Q: The target is ferredoxin III from Pseudomonadota.

Target sequence: MQTQTRDGRAWTPDYLLAIDARVCIGCGRCYKVCGRGVMTLMGVTDEDELVDPDEDDIERKVMALVDAGACIGCGACARVCPTNCQRHGAA

Starting binder sequence: GSERERVRELINIGVKLIDKTIKELDLDKDMKDILNEFKEMLQEAETLFEVDMLMIALYEMLKKNKIYEESKKDKEARELYKFLKEYVKALQ

The two are predicted to dock like this:
């Protein structure tokens, strides 16, 4: 039997659904907290293309969602993200 | 009831493990902040399902970051990490 959350709702998984590359700062906190391989570091080019972070011609690094199916909905990545770049939901 | 007692016991184990990890290892600021946030998530859990999910997430995070391997020197820490591993294994 499931119990309710502190605000009276039934518990619902908090799946990572999206990362907004324009807001993400590439800090890697979500990558460090997630042991399931849901997101990874990517590079962003002058032309806003996502590429391997080891490419010479990148302007910045961001996190990108690469294996949504591995997410268990624990919400840890939301707790550690310093920006509002992530969207979560119950699938 | 008895589920709430079990939840509290498991939260205490996870919190103690995190506290010892922060105290015993020379972790960078980001990793310390991450572990402290995880500790808060554990303390907010109310159901066994939530605690089980968080224990899986904790074990996998510690393993990925090789923290599980580096805590072998402290006997109590080894016992807590062994408990976590066996607990997660039994859930799967």
């Amino acid at each position: 039997m499931q119990t309710q959350t502190r605000d009276g709702r039934a518990w619902t998984p908090d799946y990572l659904l999206a990362i907004d590359a324009r807001v993400c700062i590439g800090c890697g906190r979500c990558y460090k907290v997630c042991g399931r391989g849901v997101m990874t570091l990517m590079g962003v080019t002058d032309e806003d293309e996502l590429v391997d972070p080891d490419e010479d011609d990148i302007e910045r690094k961001v996190m990108a969602l690469v294996d949504a199916g591995a997410c268990i909905g624990c919400g840890a990545c939301a707790r550690v993200c310093p920006t509002n770049c992530q969207r979560h939901g119950a699938a | 009831g008895s589920e709430r007692e079990r939840v509290r016991e498991l939260i205490n184990i996870g919190v103690k493990l995190i506290d010892k990890t922060i105290k015993e290892l020379d972790l960078d600021k980001d990793m310390k902040d991450i572990l402290n946030e995880f500790k808060e998530m554990l303390q907010e859990a109310e159901t066994l399902f939530e605690v089980d999910m968080l224990m899986i997430a904790l074990y996998e995070m510690l393993k990925k970051n090789k923290i599980y391997e580096e805590s072998k020197k402290d006997k109590e820490a080894r016992e807590l990490y062994k408990f976590l591993k066996e607990y997660v294994k039994a859930l799967q």

A: The structures and binding effects discussed here all come from computation rather than measurement.

Q: What does the binder swap T47S do?

A: Thr47 sits in a binder loop and grazes the target's Thr3. Predicted binding is essentially unchanged, so the starting design stays. Serine brushes the target's Thr3 and Gln4, contacts that seem too light to matter.

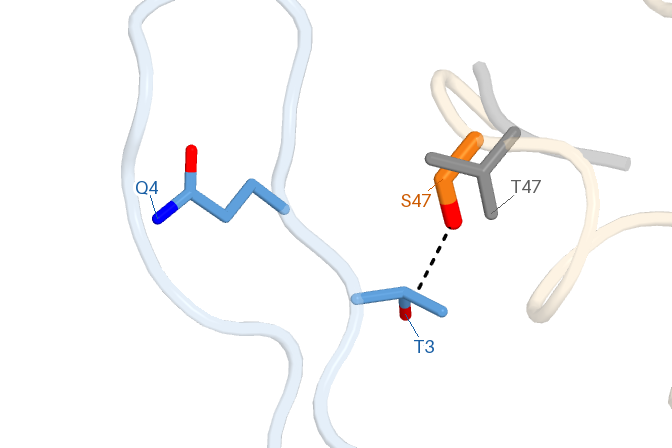
T47S beside target Thr3 and Gln4, with the old side chain gray, the new one orange and target residues blue. Throughout, dashed lines are the polar contacts of just the one model drawn; only those that persist from model to model count as bonds in the text.

Q: What about E40D, in the binder's second helix?

A: Glu40 forms a salt bridge with the target's Arg79. The modelled interface holds level, and the swap is not kept. The shorter aspartate only just reaches Arg79, which suggests that this particular bridge is dispensable.

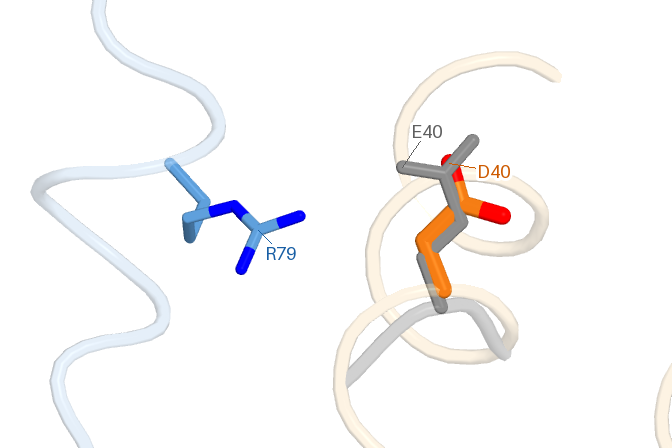
E40D with target Arg79.

Q: And M41E, next door?

A: The binder's Met41 rests against the target's Ala76 and Arg79. This swap is predicted to weaken binding. Glutamate still touches Arg79, without forming a salt bridge, and loses Ala76; the bridge from binder Asp28 to target Lys32 also goes. A charged group is probably a poor cover for the nonpolar alanine.

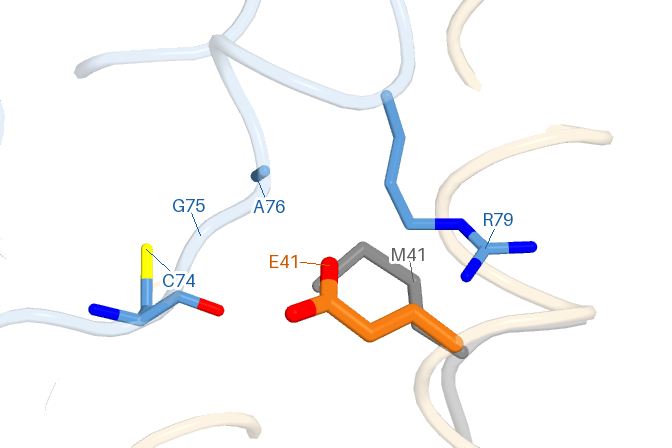
M41E with target Cys74, Gly75, Ala76 and Arg79.

Q: How does E60D fare?

A: Glu60, in the binder's third helix, lies against the target's Gly35 and pairs with its Arg36. The modelled interface improves, making this the best design so far. Aspartate keeps both interactions and also nestles against Arg36, so the shorter side chain may offer the same charge with a closer fit.

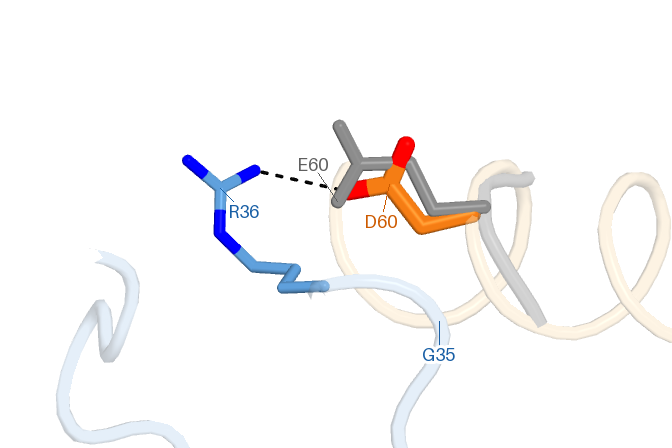
E60D with target Gly35 and Arg36.

Q: With Asp60 carried forward, what happens when E46Q and M61V come together?

A: The binder's loop residue Glu46 skims the target's Thr5, while Met61 in the third helix contacts the target's Val33. The variant is a far poorer predicted binder. Gln46 has no lasting contact, and Val61 still meets Val33. Binder Phe38 gains contact with Val33, but binder Ile34 loses the target's Arg29 and Val80. The short, branched valine may disturb the surrounding packing, though this pair alone cannot separate the swaps.

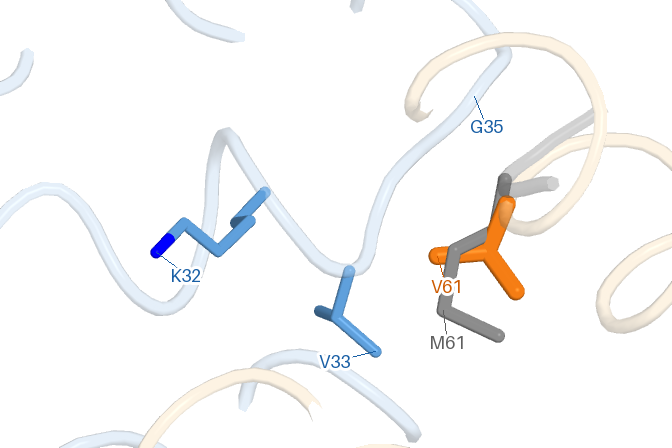
M61V with target Lys32, Val33 and Gly35.

Q: What comes of N65I?

A: Asn65, in the binder's third helix, hydrogen-bonds to the backbone of the target's Lys32. The modelled interface deteriorates sharply. Isoleucine makes no stable contact, and a new one between binder Met41 and target Gly75 does not compensate. The likely cause is the lost hydrogen bond, which a hydrocarbon side chain cannot make.

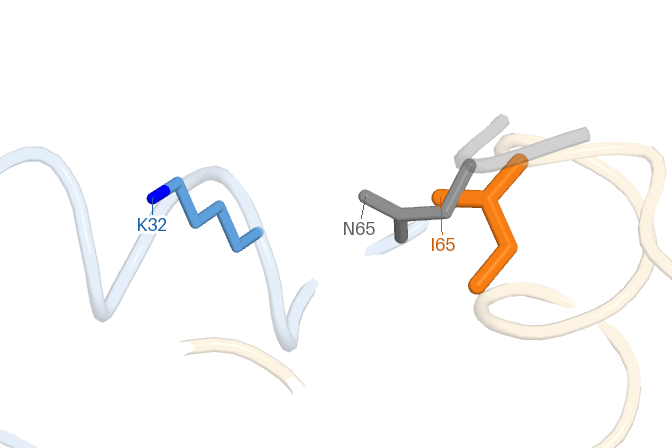
N65I with target Lys32.

Q: How about M31D?

A: Met31, in the binder's second helix, leans on the target's Lys32. The swap is predicted to diminish binding. Aspartate forms a salt bridge with Lys32, but binder Asp30 loses its own bridge to that lysine, and binder Ile34 parts from the target's Arg29 and Val80. Although binder Phe38 and Glu46 pick up contacts, the new charge seems to compete with its neighbour and unsettle the packing.

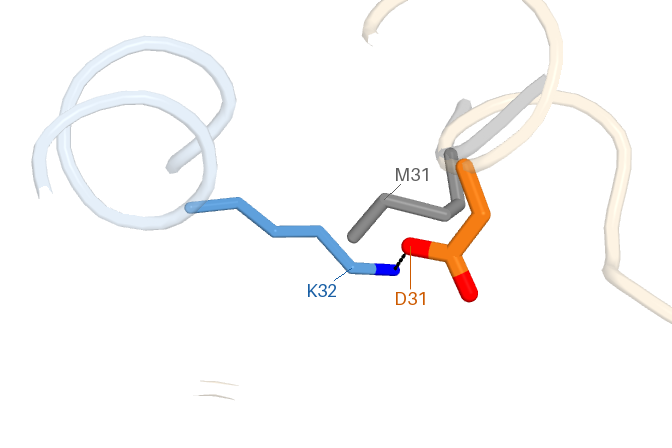
M31D with target Lys32.

Q: What does reversing a charge with R4E do?

A: Arg4, in the binder's first helix, sits near the target's Arg6, which is also positive. Predicted binding stays about the same, and the swap is dropped. Glutamate removes the like-charge pairing but finds no steady partner, so any repulsion there probably costs little.

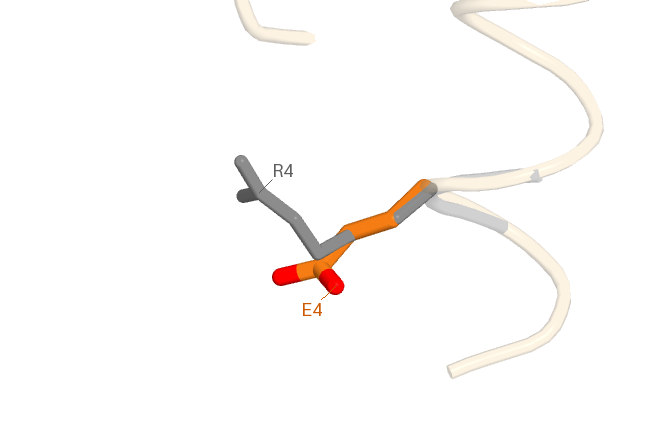
R4E, with the old binder laid onto the new pose.

Q: And E46Q on its own?

A: Binder Glu46 has just that light contact with the target's Thr5. The modelled interface is neither better nor worse, so glutamate stays. Glutamine grazes the target's Arg9, and binder Asp30 settles against the target's Arg29. This points to M61V as the likely source of the earlier pair's large loss.

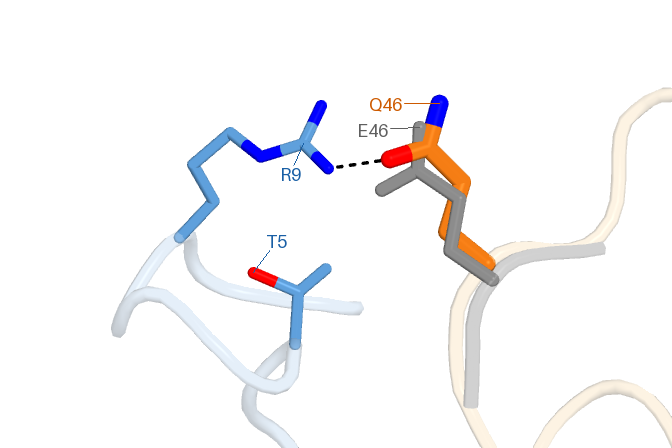
E46Q with target Thr5 and Arg9.

Q: What is the effect of I34E?

A: Ile34, in the binder's second helix, fits among the target's Arg29, Lys32, Val33 and Val80. The swap is predicted to weaken binding greatly. Glutamate bridges to Arg29 and still touches the others, while binder Phe38 gains Val33 and binder Asp30 loses its bridge to Lys32. The new ion pair probably cannot repay the cost of drawing a carboxylate out of water and placing it against valines.

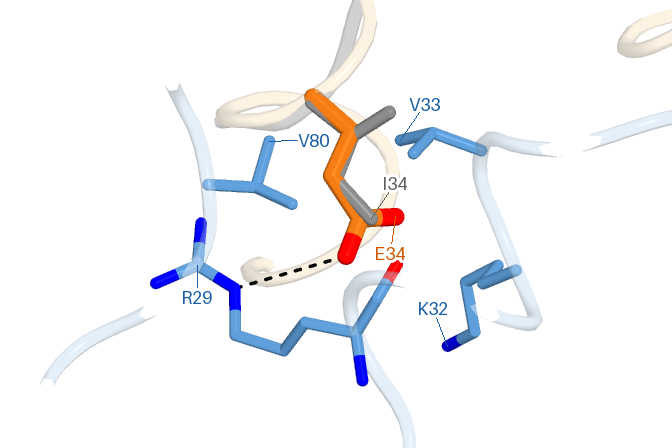
I34E with target Arg29, Lys32, Val33 and Val80.

Q: What about E44K together with E50D?

A: Glu44, in the binder's second helix, pairs with the target's Arg79. Glu50, in the third, lies against the target's Trp11 and hydrogen-bonds to it. The modelled interface deteriorates badly, and the binder sits differently, with Lys44 brushing the target's Gly35 and Asp50 bridging to its Lys32. Repulsion between lysine and Arg79 could contribute, as could aspartate's shorter reach, but neither swap is isolated.

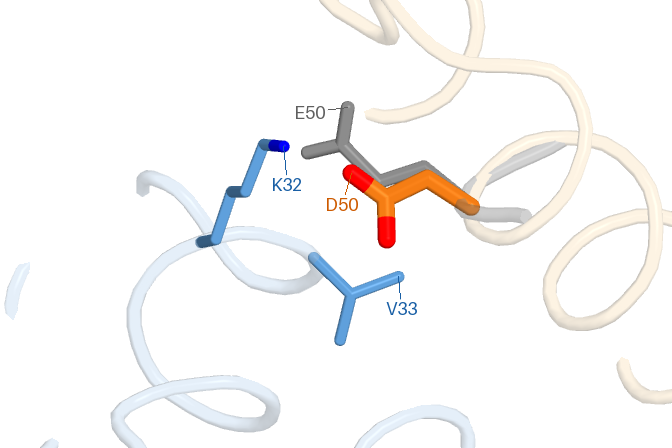
E50D with target Lys32 and Val33, the old binder laid onto the new pose.

Q: And M41W with D60K?

A: Binder Met41 covers the target's Ala76 and Arg79, while binder Asp60 contacts the target's Gly35 and pairs with its Arg36. This is a much poorer predicted binder. No reliable placement on the target emerges, so the new contacts are unknown. Tryptophan may be too bulky, lysine may repel Arg36, or both.

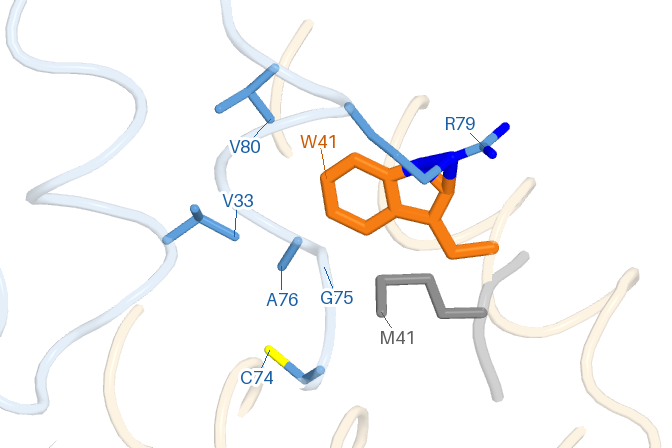
M41W with target Val33, Cys74, Gly75, Ala76, Arg79 and Val80.

Q: How does I56L turn out?

A: Ile56, in the binder's third helix, touches the target's Ile72. Predicted binding hardly moves, and isoleucine is retained. Leucine makes the same contact, so either hydrophobic shape appears to serve.

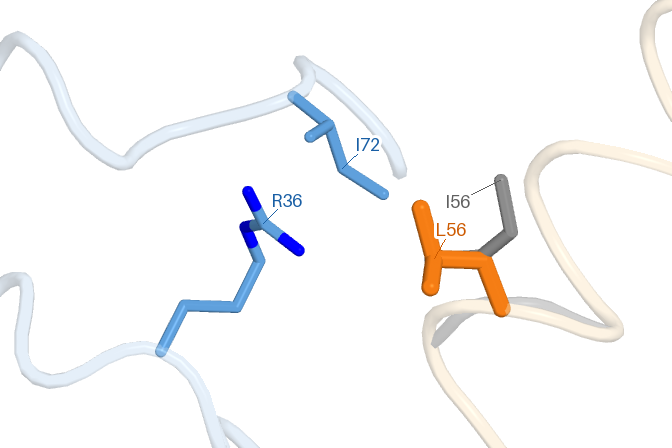
I56L with target Arg36 and Ile72.

Q: What do T21S and F49Y do together?

A: Thr21, in the binder's first helix, has no persistent target contact, and Phe49, in the third, rests on the target's Trp11. The pair is predicted to strengthen binding, and the variant becomes the best design so far. Ser21 remains out of contact and Tyr49 stays on Trp11. The contacts do not explain the gain, and neither swap can be credited alone.

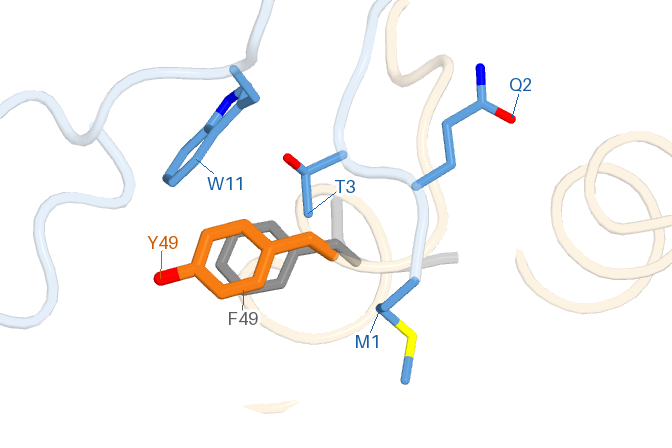
F49Y with target Met1, Gln2, Thr3 and Trp11.

Q: Starting from Ser21, Tyr49 and Asp60 in the binder, what does Y49T do?

A: It removes the ring that lies against the target's Trp11. The variant is a comparable predicted binder, so tyrosine stays. Threonine still touches Trp11, while binder Glu50 loses its hydrogen bond to that residue and binder Arg4 is no longer near the target's Arg6. An aromatic ring is apparently not essential here.

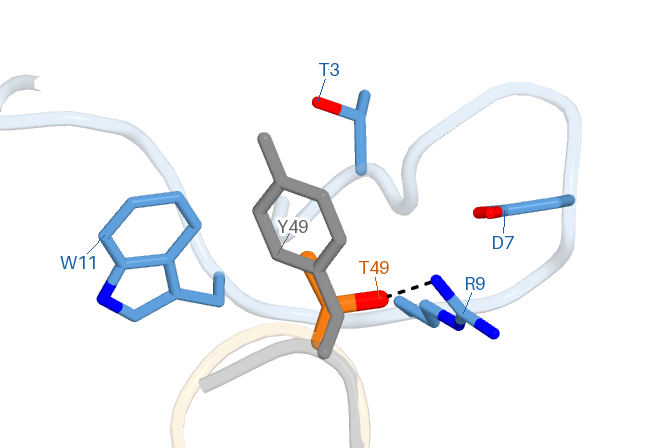
Y49T with target Thr3, Asp7, Arg9 and Trp11.

Q: What about R4Q?

A: In the best design so far, binder Arg4 is still close to the target's Arg6. The modelled interface shows no clear change, and the swap is set aside. Neutral glutamine has no regular target contact, which agrees with R4E in suggesting that charge matters little here.

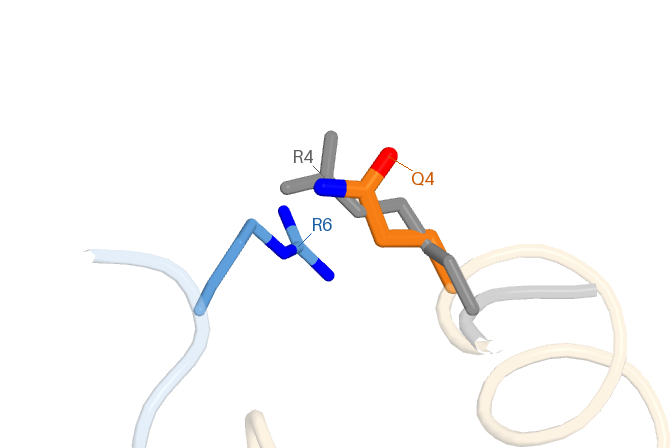
R4Q with target Arg6.

Q: How does E40D fare on this updated design?

A: Binder Glu40 still bridges to the target's Arg79. Predicted binding is again about level, so glutamate remains. Aspartate makes only glancing contact, perhaps tolerated because binder Glu37 and Glu44 are also placed to pair with that arginine.

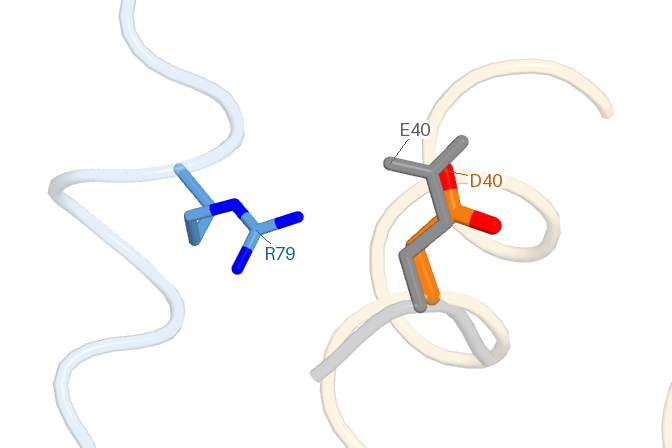
E40D with target Arg79.

Q: What happens with M53H?

A: Met53, in the binder's third helix, contacts the target's Trp11 and Ile72. The swap is predicted to boost binding and is kept. Histidine holds those contacts and adds the target's Pro13, which binder Tyr49 now reaches too. Binder Glu50 loses its hydrogen bond to Trp11, and binder Arg4 moves away from the target's Arg6. The flat histidine ring plausibly suits the tryptophan and proline surface better than a flexible methionine.

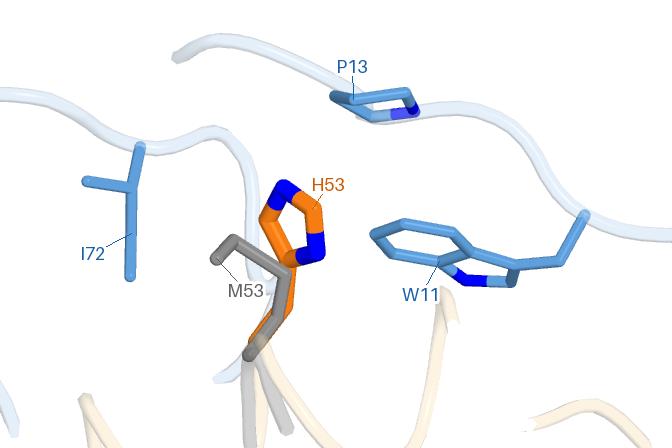
M53H with target Trp11, Pro13 and Ile72.

Q: Which design is best overall?

A: The one carrying T21S, F49Y, M53H and E60D. It is a far better predicted binder than the starting design, and its interface is modelled with confidence.

Final binder sequence: GSERERVRELINIGVKLIDKSIKELDLDKDMKDILNEFKEMLQEAETLYEVDHLMIALYDMLKKNKIYEESKKDKEARELYKFLKEYVKALQ

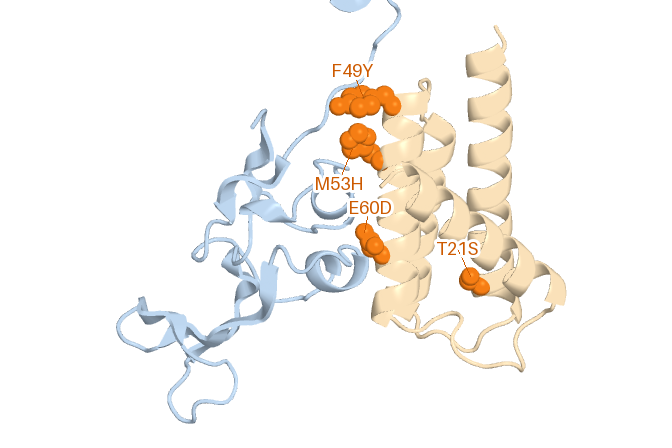
The whole final complex, with the target pale blue, the binder pale orange and side chains that differ from the start as orange spheres.

Q: What does this target want from a binder?

A: The predictions favor a nonpolar centre supplied by the binder's second and third helices. Ile34 covers the target's Val33 and Val80, Phe38 and Met41 cover its Ala76, and Met61 meets its Val33. Binder Ala57 rests on target Cys74, and either isoleucine or leucine at binder position 56 suits target Ile72.

Around that centre, they favor acidic side chains facing the target's positive ones: binder Asp30 at Arg29 and Lys32, Glu37 and Glu44 at Arg79, and aspartate rather than glutamate at position 60, by Arg36. Binder Lys64 and Asn65 supply hydrogen bonds to the target backbone. Histidine at binder position 53 suits the target's Trp11 and Pro13, while binder positions 4, 40, 46, 47 and 49 tolerate the swaps tried.

The predictions argue against acids at binder positions 31, 34 and 41, even where a new salt bridge forms, and against giving up Asn65's hydrogen bond. Valine at position 61 is probably best avoided too, along with the pairs E44K with E50D and M41W with D60K.